# Side-chain replacements in a minibinder against CheW

The target was the chemotaxis protein CheW from Endozoicomonadaceae.

Target sequence: MIDSIVSVKEIKSLLIPMQQIPLLLPLACLAEVIEYLRPNDITDNGDWYLGTFDWRGMTIPLVSFERFNKNQITEYTATAKIAIMNKTSETSKYGFYGLVIQGVPQSLVLTRGDINPSNDDLGPGEVSRIIVRELSAVIPDLEDLEEHLSAF

Starting binder sequence: MEAIDRLIEILEKDRERARKTGENTKEYIFIPMFLMALRRIRIRPEEEGGELTEEDIEEILFYLSFFNDFFPDDEELEEVFRELAAA

Modelled complex:
């Protein structure tokens, strides 16, 4: 039997639905997806920090990447979901945080042929924009988001 | 853990070089994705105690294999690959 390990140049990723343009994230960044719920500490500053909620016995923050990124979005409703994110920055105050998303993440196994440069300008919370199988996607600056989140 | 820290350092240098030159190849636009995965994987042992899992190492090796053609004969990356593959 011939093992073809070398022929597998693929990476597992998540395409996460958002209101405007989906996020592309490594599999390791996502812990769980739950149904949307309103946070305990709703603030009126119109900002990306939406408050806190309880998850598995922990109180963790809920954030909006779209507001952090200055995207034009509508108010979140019960049709949204929450992605429970594992922190990606060692210095982050929170081991987990919730990110508002707009549907069930799609697992993708990507090859190099699936990924191409985008001509779009980056938003303030983005590190890259790419074309994934003819779809525009955003790679978010999670390090920057988590740094700002650690102020709360 | 040393291998991951070295890999992160290598990729950070490549990303900075691309930023300075304005280079926009598919390899450089995807470096942030790789760094995000590496940093997440790097943190997990410190949070939970213990060591990298076989799944963590496999994910890193898949990213390295993905970039193999762009860094041929890179002695640092080859060394990192050997260390991780031996685990």
């Amino acid at each position: 039997m011939i093992d073809s390990i070398v022929s597998v140049k693929e990476i597992k990723s998540l395409l996460i639905p958002m209101q405007q343009i989906p996020l592309l994230l490594p599999l390791a960044c996502l812990a769980e997806v739950i149904e949307y719920l309103r946070p305990n500490d709703i603030t009126d500053n119109g900002d990306w920090y939406l408050g806190t909620f309880d998850w598995r016995g922990m109180t963790i923050p809920l954030v909006s990447f779209e507001r952090f990124n200055k995207n034009q979005i509508t108010e979140y409703t019960a049709t949204a979901k929450i992605a429970i994110m594992n922190k990606t920055s060692e210095t982050s105050k929170y081991g987990f945080y919730g990110l508002v998303i707009q549907g069930v993440p799609q697992s993708l196994v990507l090859t190099r042929g699936d990924i191409n440069p985008s001509n779009d300008d980056l938003g303030p919370g983005e590190v890259s924009r790419i074309i994934v199988r003819e779809l525009s996607a955003v790679i978010p600056d999670l390090e920057d988001l988590e740094e700002h989140l650690s102020a709360f | 853990m040393e291998a991951i820290d070295r890999l992160i350092e290598i990729l950070e240098k490549d990303r900075e070089r691309a930023r300075k030159t304005g280079e926009n190849t598919k390899e450089y636009i995807f470096i942030p994705m790789f760094l995000m995965a590496l940093r997440r994987i790097r943190i997990r042992p410190e949070e939970e105690g213990g060591e990298l899992t076989e799944e963590d190492i496999e994910e890193i090796l898949f990213y390295l294999s993905f970039f193999n053609d762009f860094f041929p004969d890179d002695e640092e990356l080859e060394e990192v690959f050997r260390e991780l593959a031996a685990a």

All structures and binding outcomes here were predicted by computer, and none was measured experimentally.

## Helices 2 and 3 of the binder

The first trial changed phenylalanine 30 to glutamate and glutamate 47 to leucine. In helix 2, Phe30 had packed against target Ile11 and Ile115, while Glu47 grazed target Lys87. The complex was predicted to be less tight than the starting one, and no reliable pose emerged. Placing a charge among hydrophobic residues was a plausible cause, although the two replacements were not separated.

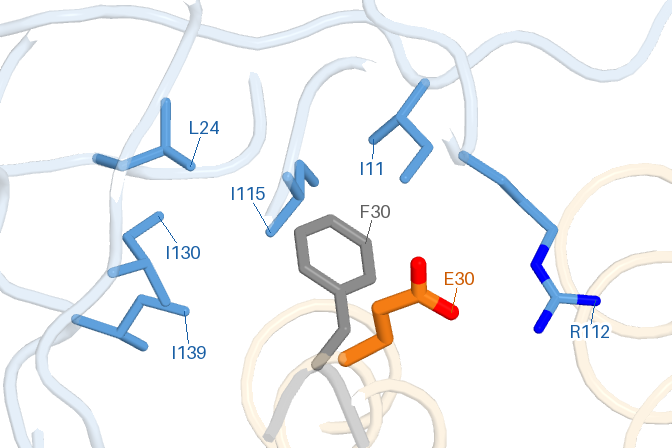
Phenylalanine 30 to glutamate near target Ile11 and Ile115, with the old side chain gray, the new one orange and target residues blue. Each close-up shows one of several predicted models, with close polar atoms joined by dashes; the text follows the consensus of the predictions, so the two can differ.

Trial 2 changed isoleucine 43 to glutamate, where helix 2 lay along target Lys87 through Glu90. Predicted recognition of the target was about equal to that of the best design so far. Glu43 formed a salt bridge with target Lys87 but sat near the like-charged Glu90, so attraction and repulsion may have cancelled.

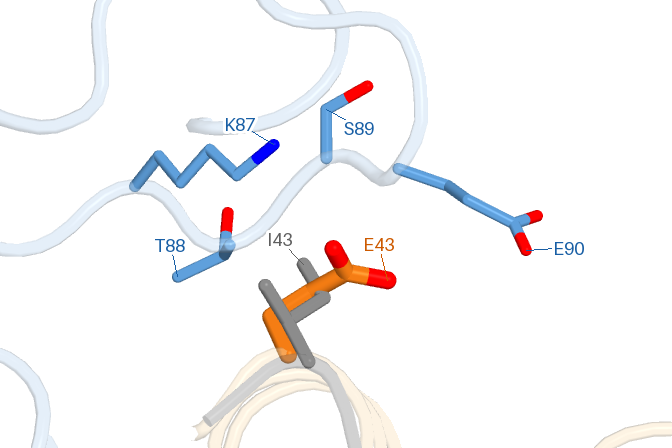
Isoleucine 43 to glutamate, with target Lys87 through Glu90.

Trial 3 changed phenylalanine 66 to isoleucine in helix 3. The ring had rested on target Ile11, Thr111, Arg112 and Ile115. The variant was modelled as probably looser than the best design so far. Ile66 reached only target Arg112, and binder Lys26 and Ile29 lost hydrogen bonds. The shorter, branched side chain apparently could not span this patch.

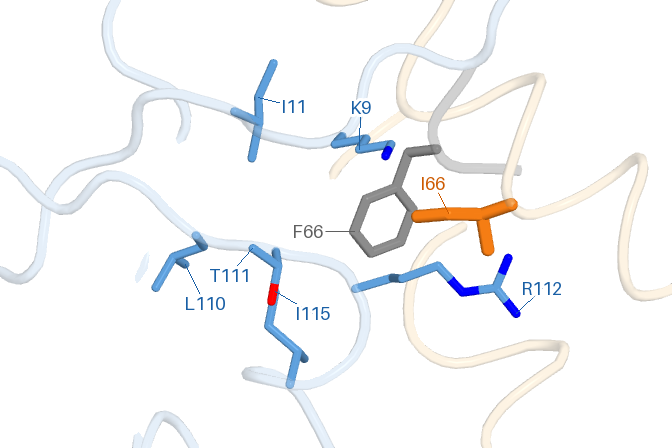
Phenylalanine 66 to isoleucine, with target Ile11, Thr111, Arg112 and Ile115.

Trial 4 changed arginine 39 to lysine at a helix 2 salt bridge with target Glu143. The prediction was probably no real difference in affinity. Lys39 kept the bridge, suggesting that either positive side chain could serve.

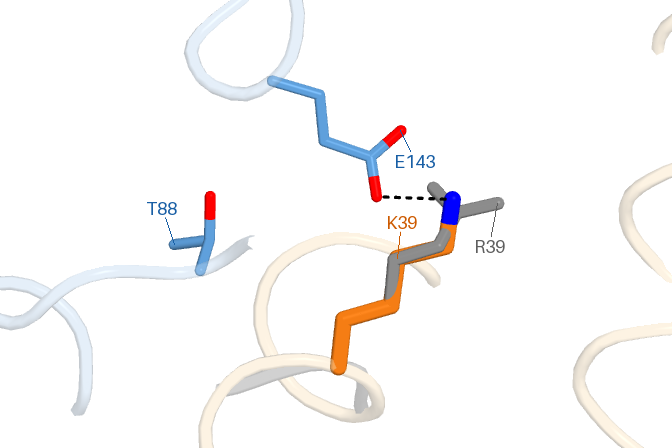
Arginine 39 to lysine, with target Thr88 and Glu143.

Trial 5 changed glutamate 47 to proline, removing the side chain that brushed target Lys87. The modelled complex was about as tight as that of the best design so far. Pro47 made no lasting contact, and the glutamate had presumably contributed little.

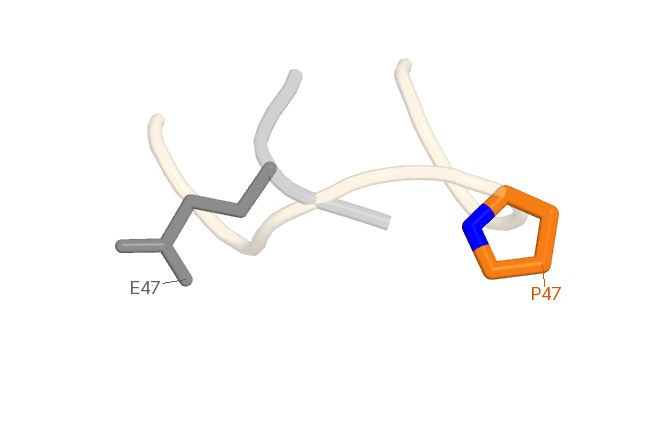
Glutamate 47 to proline, with the old binder laid onto the new pose and no target residue close enough to draw.

Trial 6 changed phenylalanine 66 to glutamine, again at the patch between target Ile11 and Ile115. Predicted recognition was poorer than in the best design so far. Gln66 only skimmed target Val8, Lys9 and Arg112. Like isoleucine, it probably lacked the broad nonpolar face needed here.

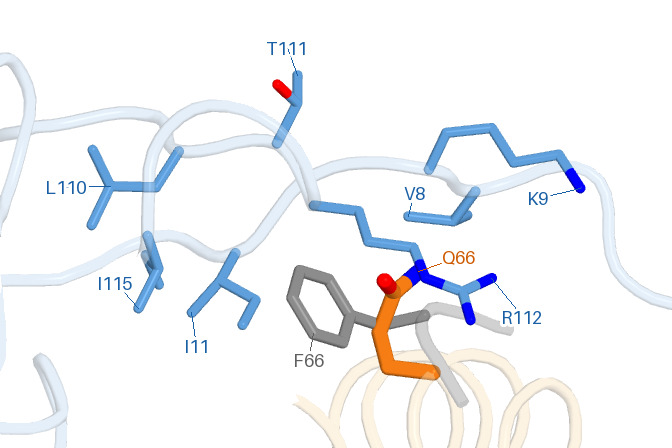
Phenylalanine 66 to glutamine, with target Val8, Lys9, Ile11, Arg112 and Ile115.

## The binder's central contacts and their borders

Trial 7 combined methionine 33 to glutamine with phenylalanine 70 to arginine. Met33, in helix 2, had packed on target Leu24, Leu25, Pro26 and Ile139, and Phe70, in helix 3, on target Arg112. Predicted binding was probably indistinguishable from that of the best design so far. Gln33 kept these neighbours except Ile139, which binder Phe30 picked up, perhaps in compensation. Arg70 had no stable partner.

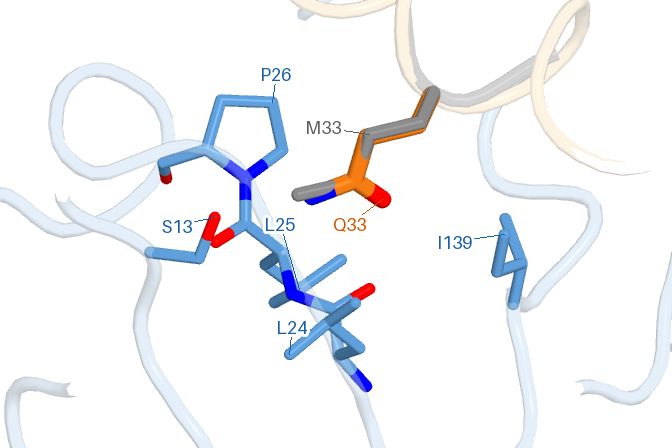
Methionine 33 to glutamine, with target Leu24, Leu25, Pro26 and Ile139.

Trial 8 changed lysine 26 to threonine in the loop before helix 2. The lysine had hydrogen-bonded to the backbone of target Arg112 and Ile115. Computed affinity showed no real change. Thr26 made no persistent contact, so those bonds seemed dispensable, possibly because water could satisfy the same groups.

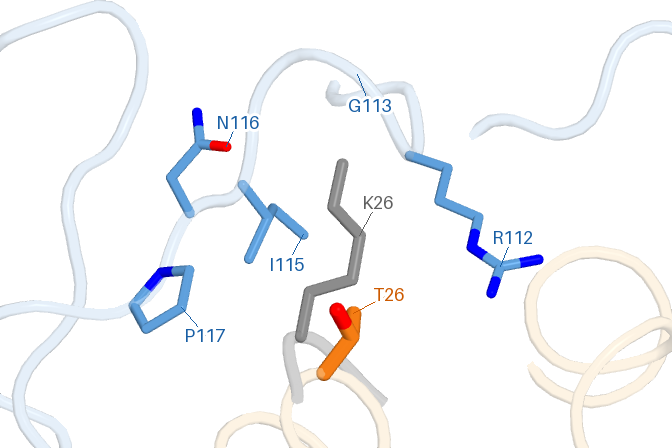
Lysine 26 to threonine, with target Arg112, Ile115 and Asn116.

Trial 9 paired glutamate 27 to arginine with phenylalanine 70 to tyrosine. Both old residues had met target Arg112, the loop glutamate through a salt bridge and the ring through packing. The complex was predicted to be about as tight as that of the best design so far. Neither new residue held on to the target, suggesting that both contacts were peripheral.

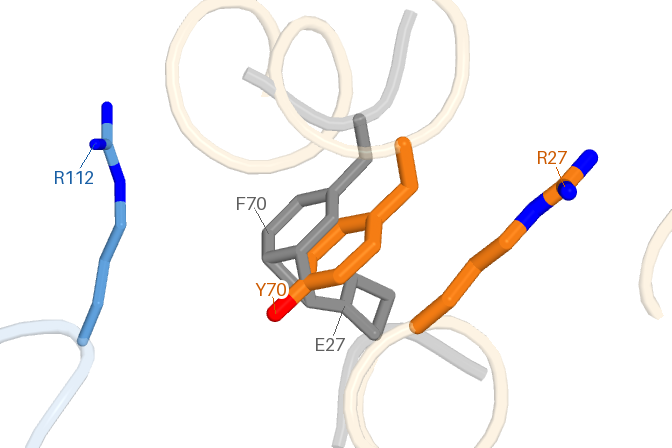
Glutamate 27 to arginine and phenylalanine 70 to tyrosine, with target Arg112.

Trial 10 combined arginine 40 to histidine with phenylalanine 70 to tyrosine, again beside target Arg112. In helix 2, Arg40 had packed on target Ala28 and Asn86 and hydrogen-bonded to the Lys87 backbone. Predicted recognition matched that of the best design so far. His40 preserved those contacts and added target Cys29 and Thr88, while Tyr70 grazed Arg112. The added contacts brought no evident benefit.

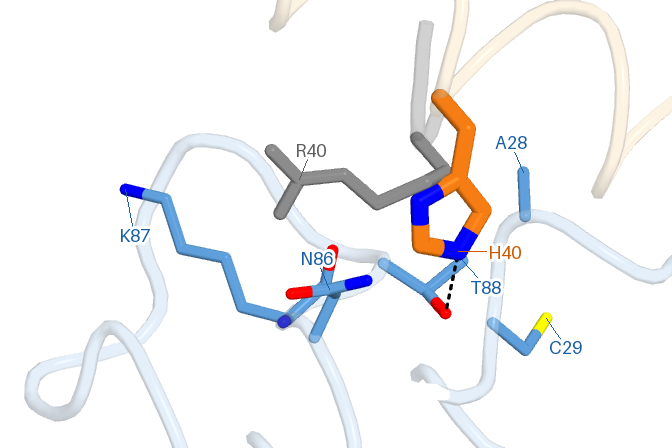
Arginine 40 to histidine, with target Ala28, Cys29, Asn86, Lys87 and Thr88.

Trial 11 changed threonine 25 to tyrosine, at a loop position in glancing contact with target Pro117. The variant was modelled as far looser than the best design so far. It gave no dependable pose, so contacts could not explain the result. The bulky ring may have crowded the target or distorted the loop.

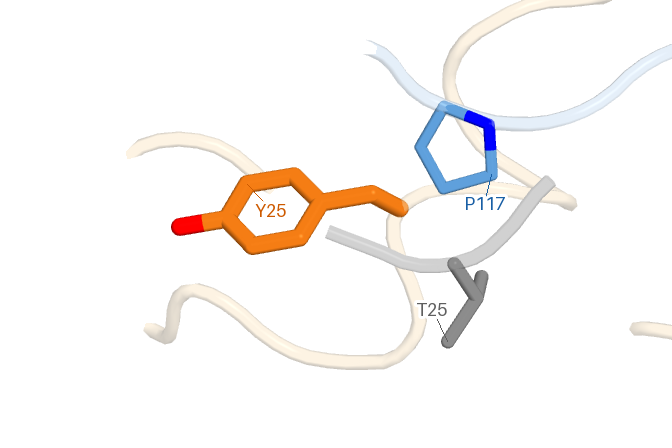
Threonine 25 to tyrosine, with target Pro117.

Trial 12 changed proline 32 to serine, where helix 2 packed on target Val127. The prediction was probably no real difference in affinity. Ser32 scarcely reached the valine, and binder Lys26 and Ile29 lost hydrogen bonds. New polar contacts from binder Arg15 and Asn24 may have offset these losses.

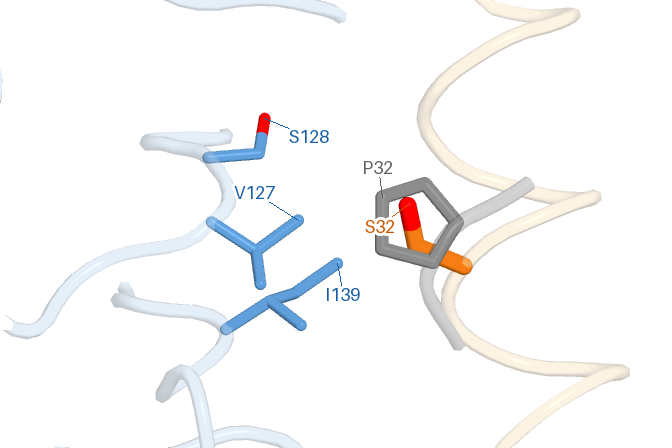
Proline 32 to serine, with target Val127, Ser128 and Ile139.

Trial 13 paired serine 65 to threonine with phenylalanine 70 to tyrosine. In helix 3, Ser65 had brushed target Val8 and Lys9, and Phe70 had leaned on target Arg112. The modelled complex was about as tight as that of the best design so far. Thr65 still made only light contact and Tyr70 nothing steady, consistent with tolerant edge positions.

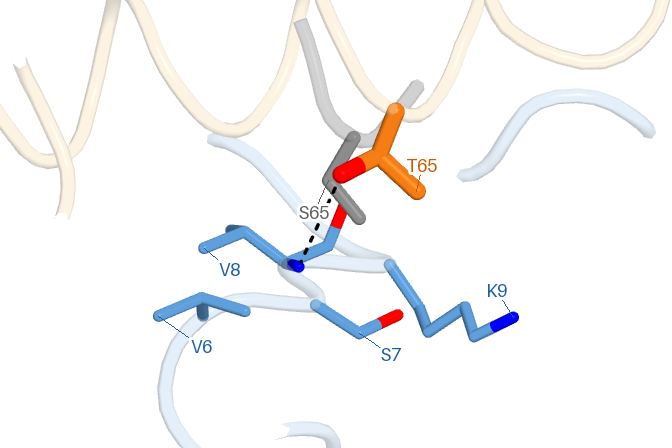
Serine 65 to threonine, with target Ser7, Val8 and Lys9.

## The surfaces around target Ile11 and Thr88

Trial 14 changed methionine 33 to tryptophan, over target Leu24, Leu25, Pro26 and Ile139. Predicted recognition was greatly improved, and this variant replaced the starting binder as the best design so far. Trp33 gave up Ile139 but extended to target Ile11 and Ser13, hydrogen-bonding to the serine. The indole, with its large surface and NH donor, probably filled space that neither methionine nor glutamine had reached.

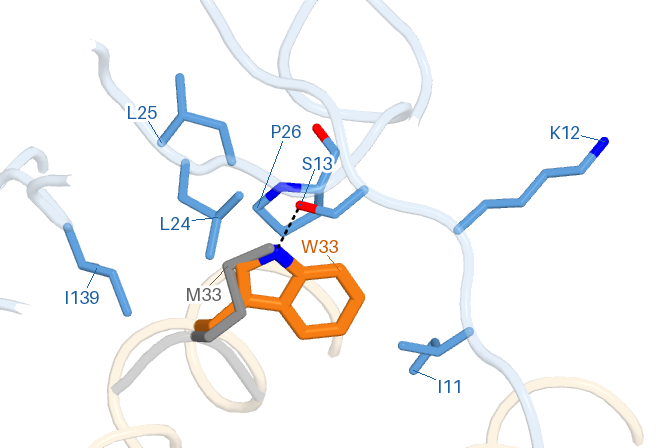
Methionine 33 to tryptophan, with target Ile11, Ser13, Leu24, Leu25 and Pro26.

With Trp33 carried forward, trial 15 combined glutamate 59 to glutamine with phenylalanine 66 to isoleucine, both in helix 3. Glu59 had no regular partner, whereas Phe66 now covered target Lys9, Glu10, Ile11, Thr111 and Ile115. Predicted binding was probably looser than in the best design so far. Neither new residue maintained contact. Given trial 3, loss of the ring was the likelier cause.

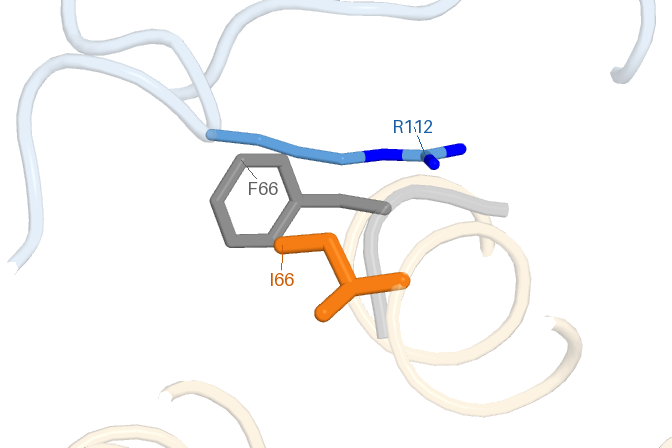
Phenylalanine 66 to isoleucine near target Arg112, with the old binder laid onto the new pose.

Trial 16 paired arginine 40 to valine with glutamate 46 to lysine, both in helix 2. Arg40 had hydrogen-bonded to the backbone of target Ala28 and Lys87 and packed on Ala28, Cys29, Asn86 and Thr88. Glu46 had faced the like-charged target Glu90. The prediction was a probable gain in affinity, and both replacements joined Trp33 in the best design so far. Val40 packed on target Ala28, Cys29 and Thr88, Lys46 formed a salt bridge with Glu90, and binder Glu47 formed one with Lys87. Compact packing and relief of repulsion could each have helped, but neither replacement was tried alone.

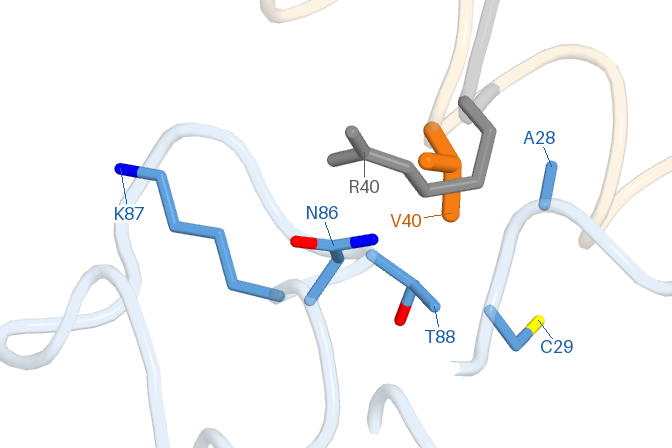
Arginine 40 to valine, with target Ala28, Cys29, Asn86, Lys87 and Thr88.

Trial 17 changed phenylalanine 62 to asparagine, where helix 3 rested on target Val8 and Ile11. The complex was predicted to be about as tight as that of the best design so far, which was retained. Asn62 touched the target only lightly, implying that this ring mattered less than Phe66.

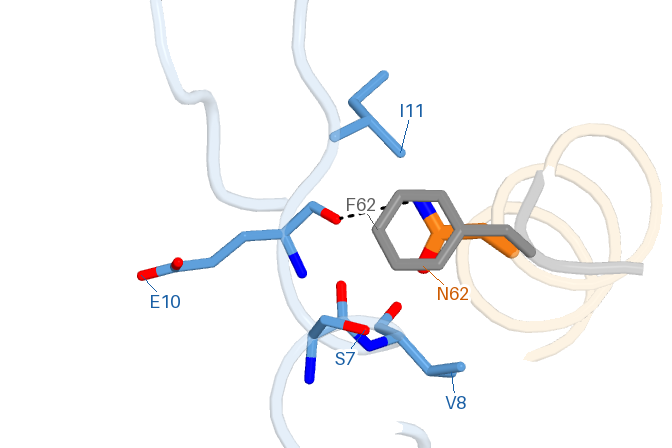
Phenylalanine 62 to asparagine, with target Val8, Glu10 and Ile11.

## The whole interface

The best design overall came from trial 16 and carried methionine 33 to tryptophan, arginine 40 to valine and glutamate 46 to lysine. It had a confidently modelled interface and was predicted to bind far better than the starting binder.

Final binder sequence: MEAIDRLIEILEKDRERARKTGENTKEYIFIPWFLMALRVIRIRPKEEGGELTEEDIEEILFYLSFFNDFFPDDEELEEVFRELAAA

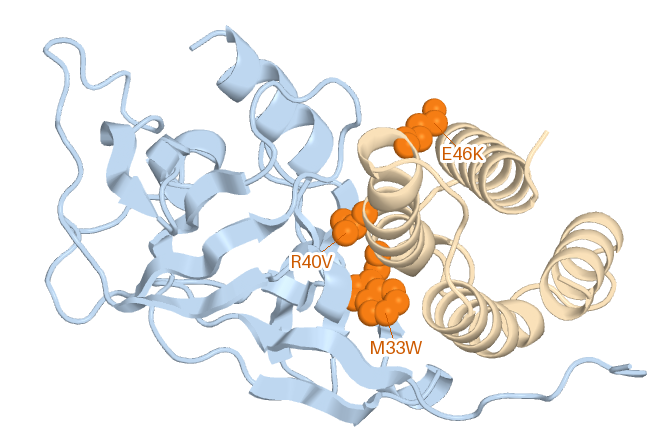
The final complex, with the target pale blue, the binder pale orange and side chains differing from the start as orange spheres.

The predictions favored large aromatic side chains at two binder positions. Tryptophan at 33 joined the target's Leu24–Pro26 surface to Ile11 and Ser13, and phenylalanine at 66 covered the patch from Ile11 to Ile115. Binder Ile29, Phe30 and Met36 supplied the surrounding hydrophobic packing.

Toward the acidic target residues, the favored design presented positive charge: arginine at binder position 39 opposite Glu143, where lysine had also served, and lysine at 46 opposite Glu90, together with a compact valine at 40. Binder positions 26, 27, 32, 43, 47, 62, 65 and 70 accepted at least one replacement with little predicted effect.

The predictions argued against isoleucine or glutamine at binder position 66, against a bulky tyrosine at 25 and, less certainly because it was tried only alongside another replacement, against a negative charge at 30.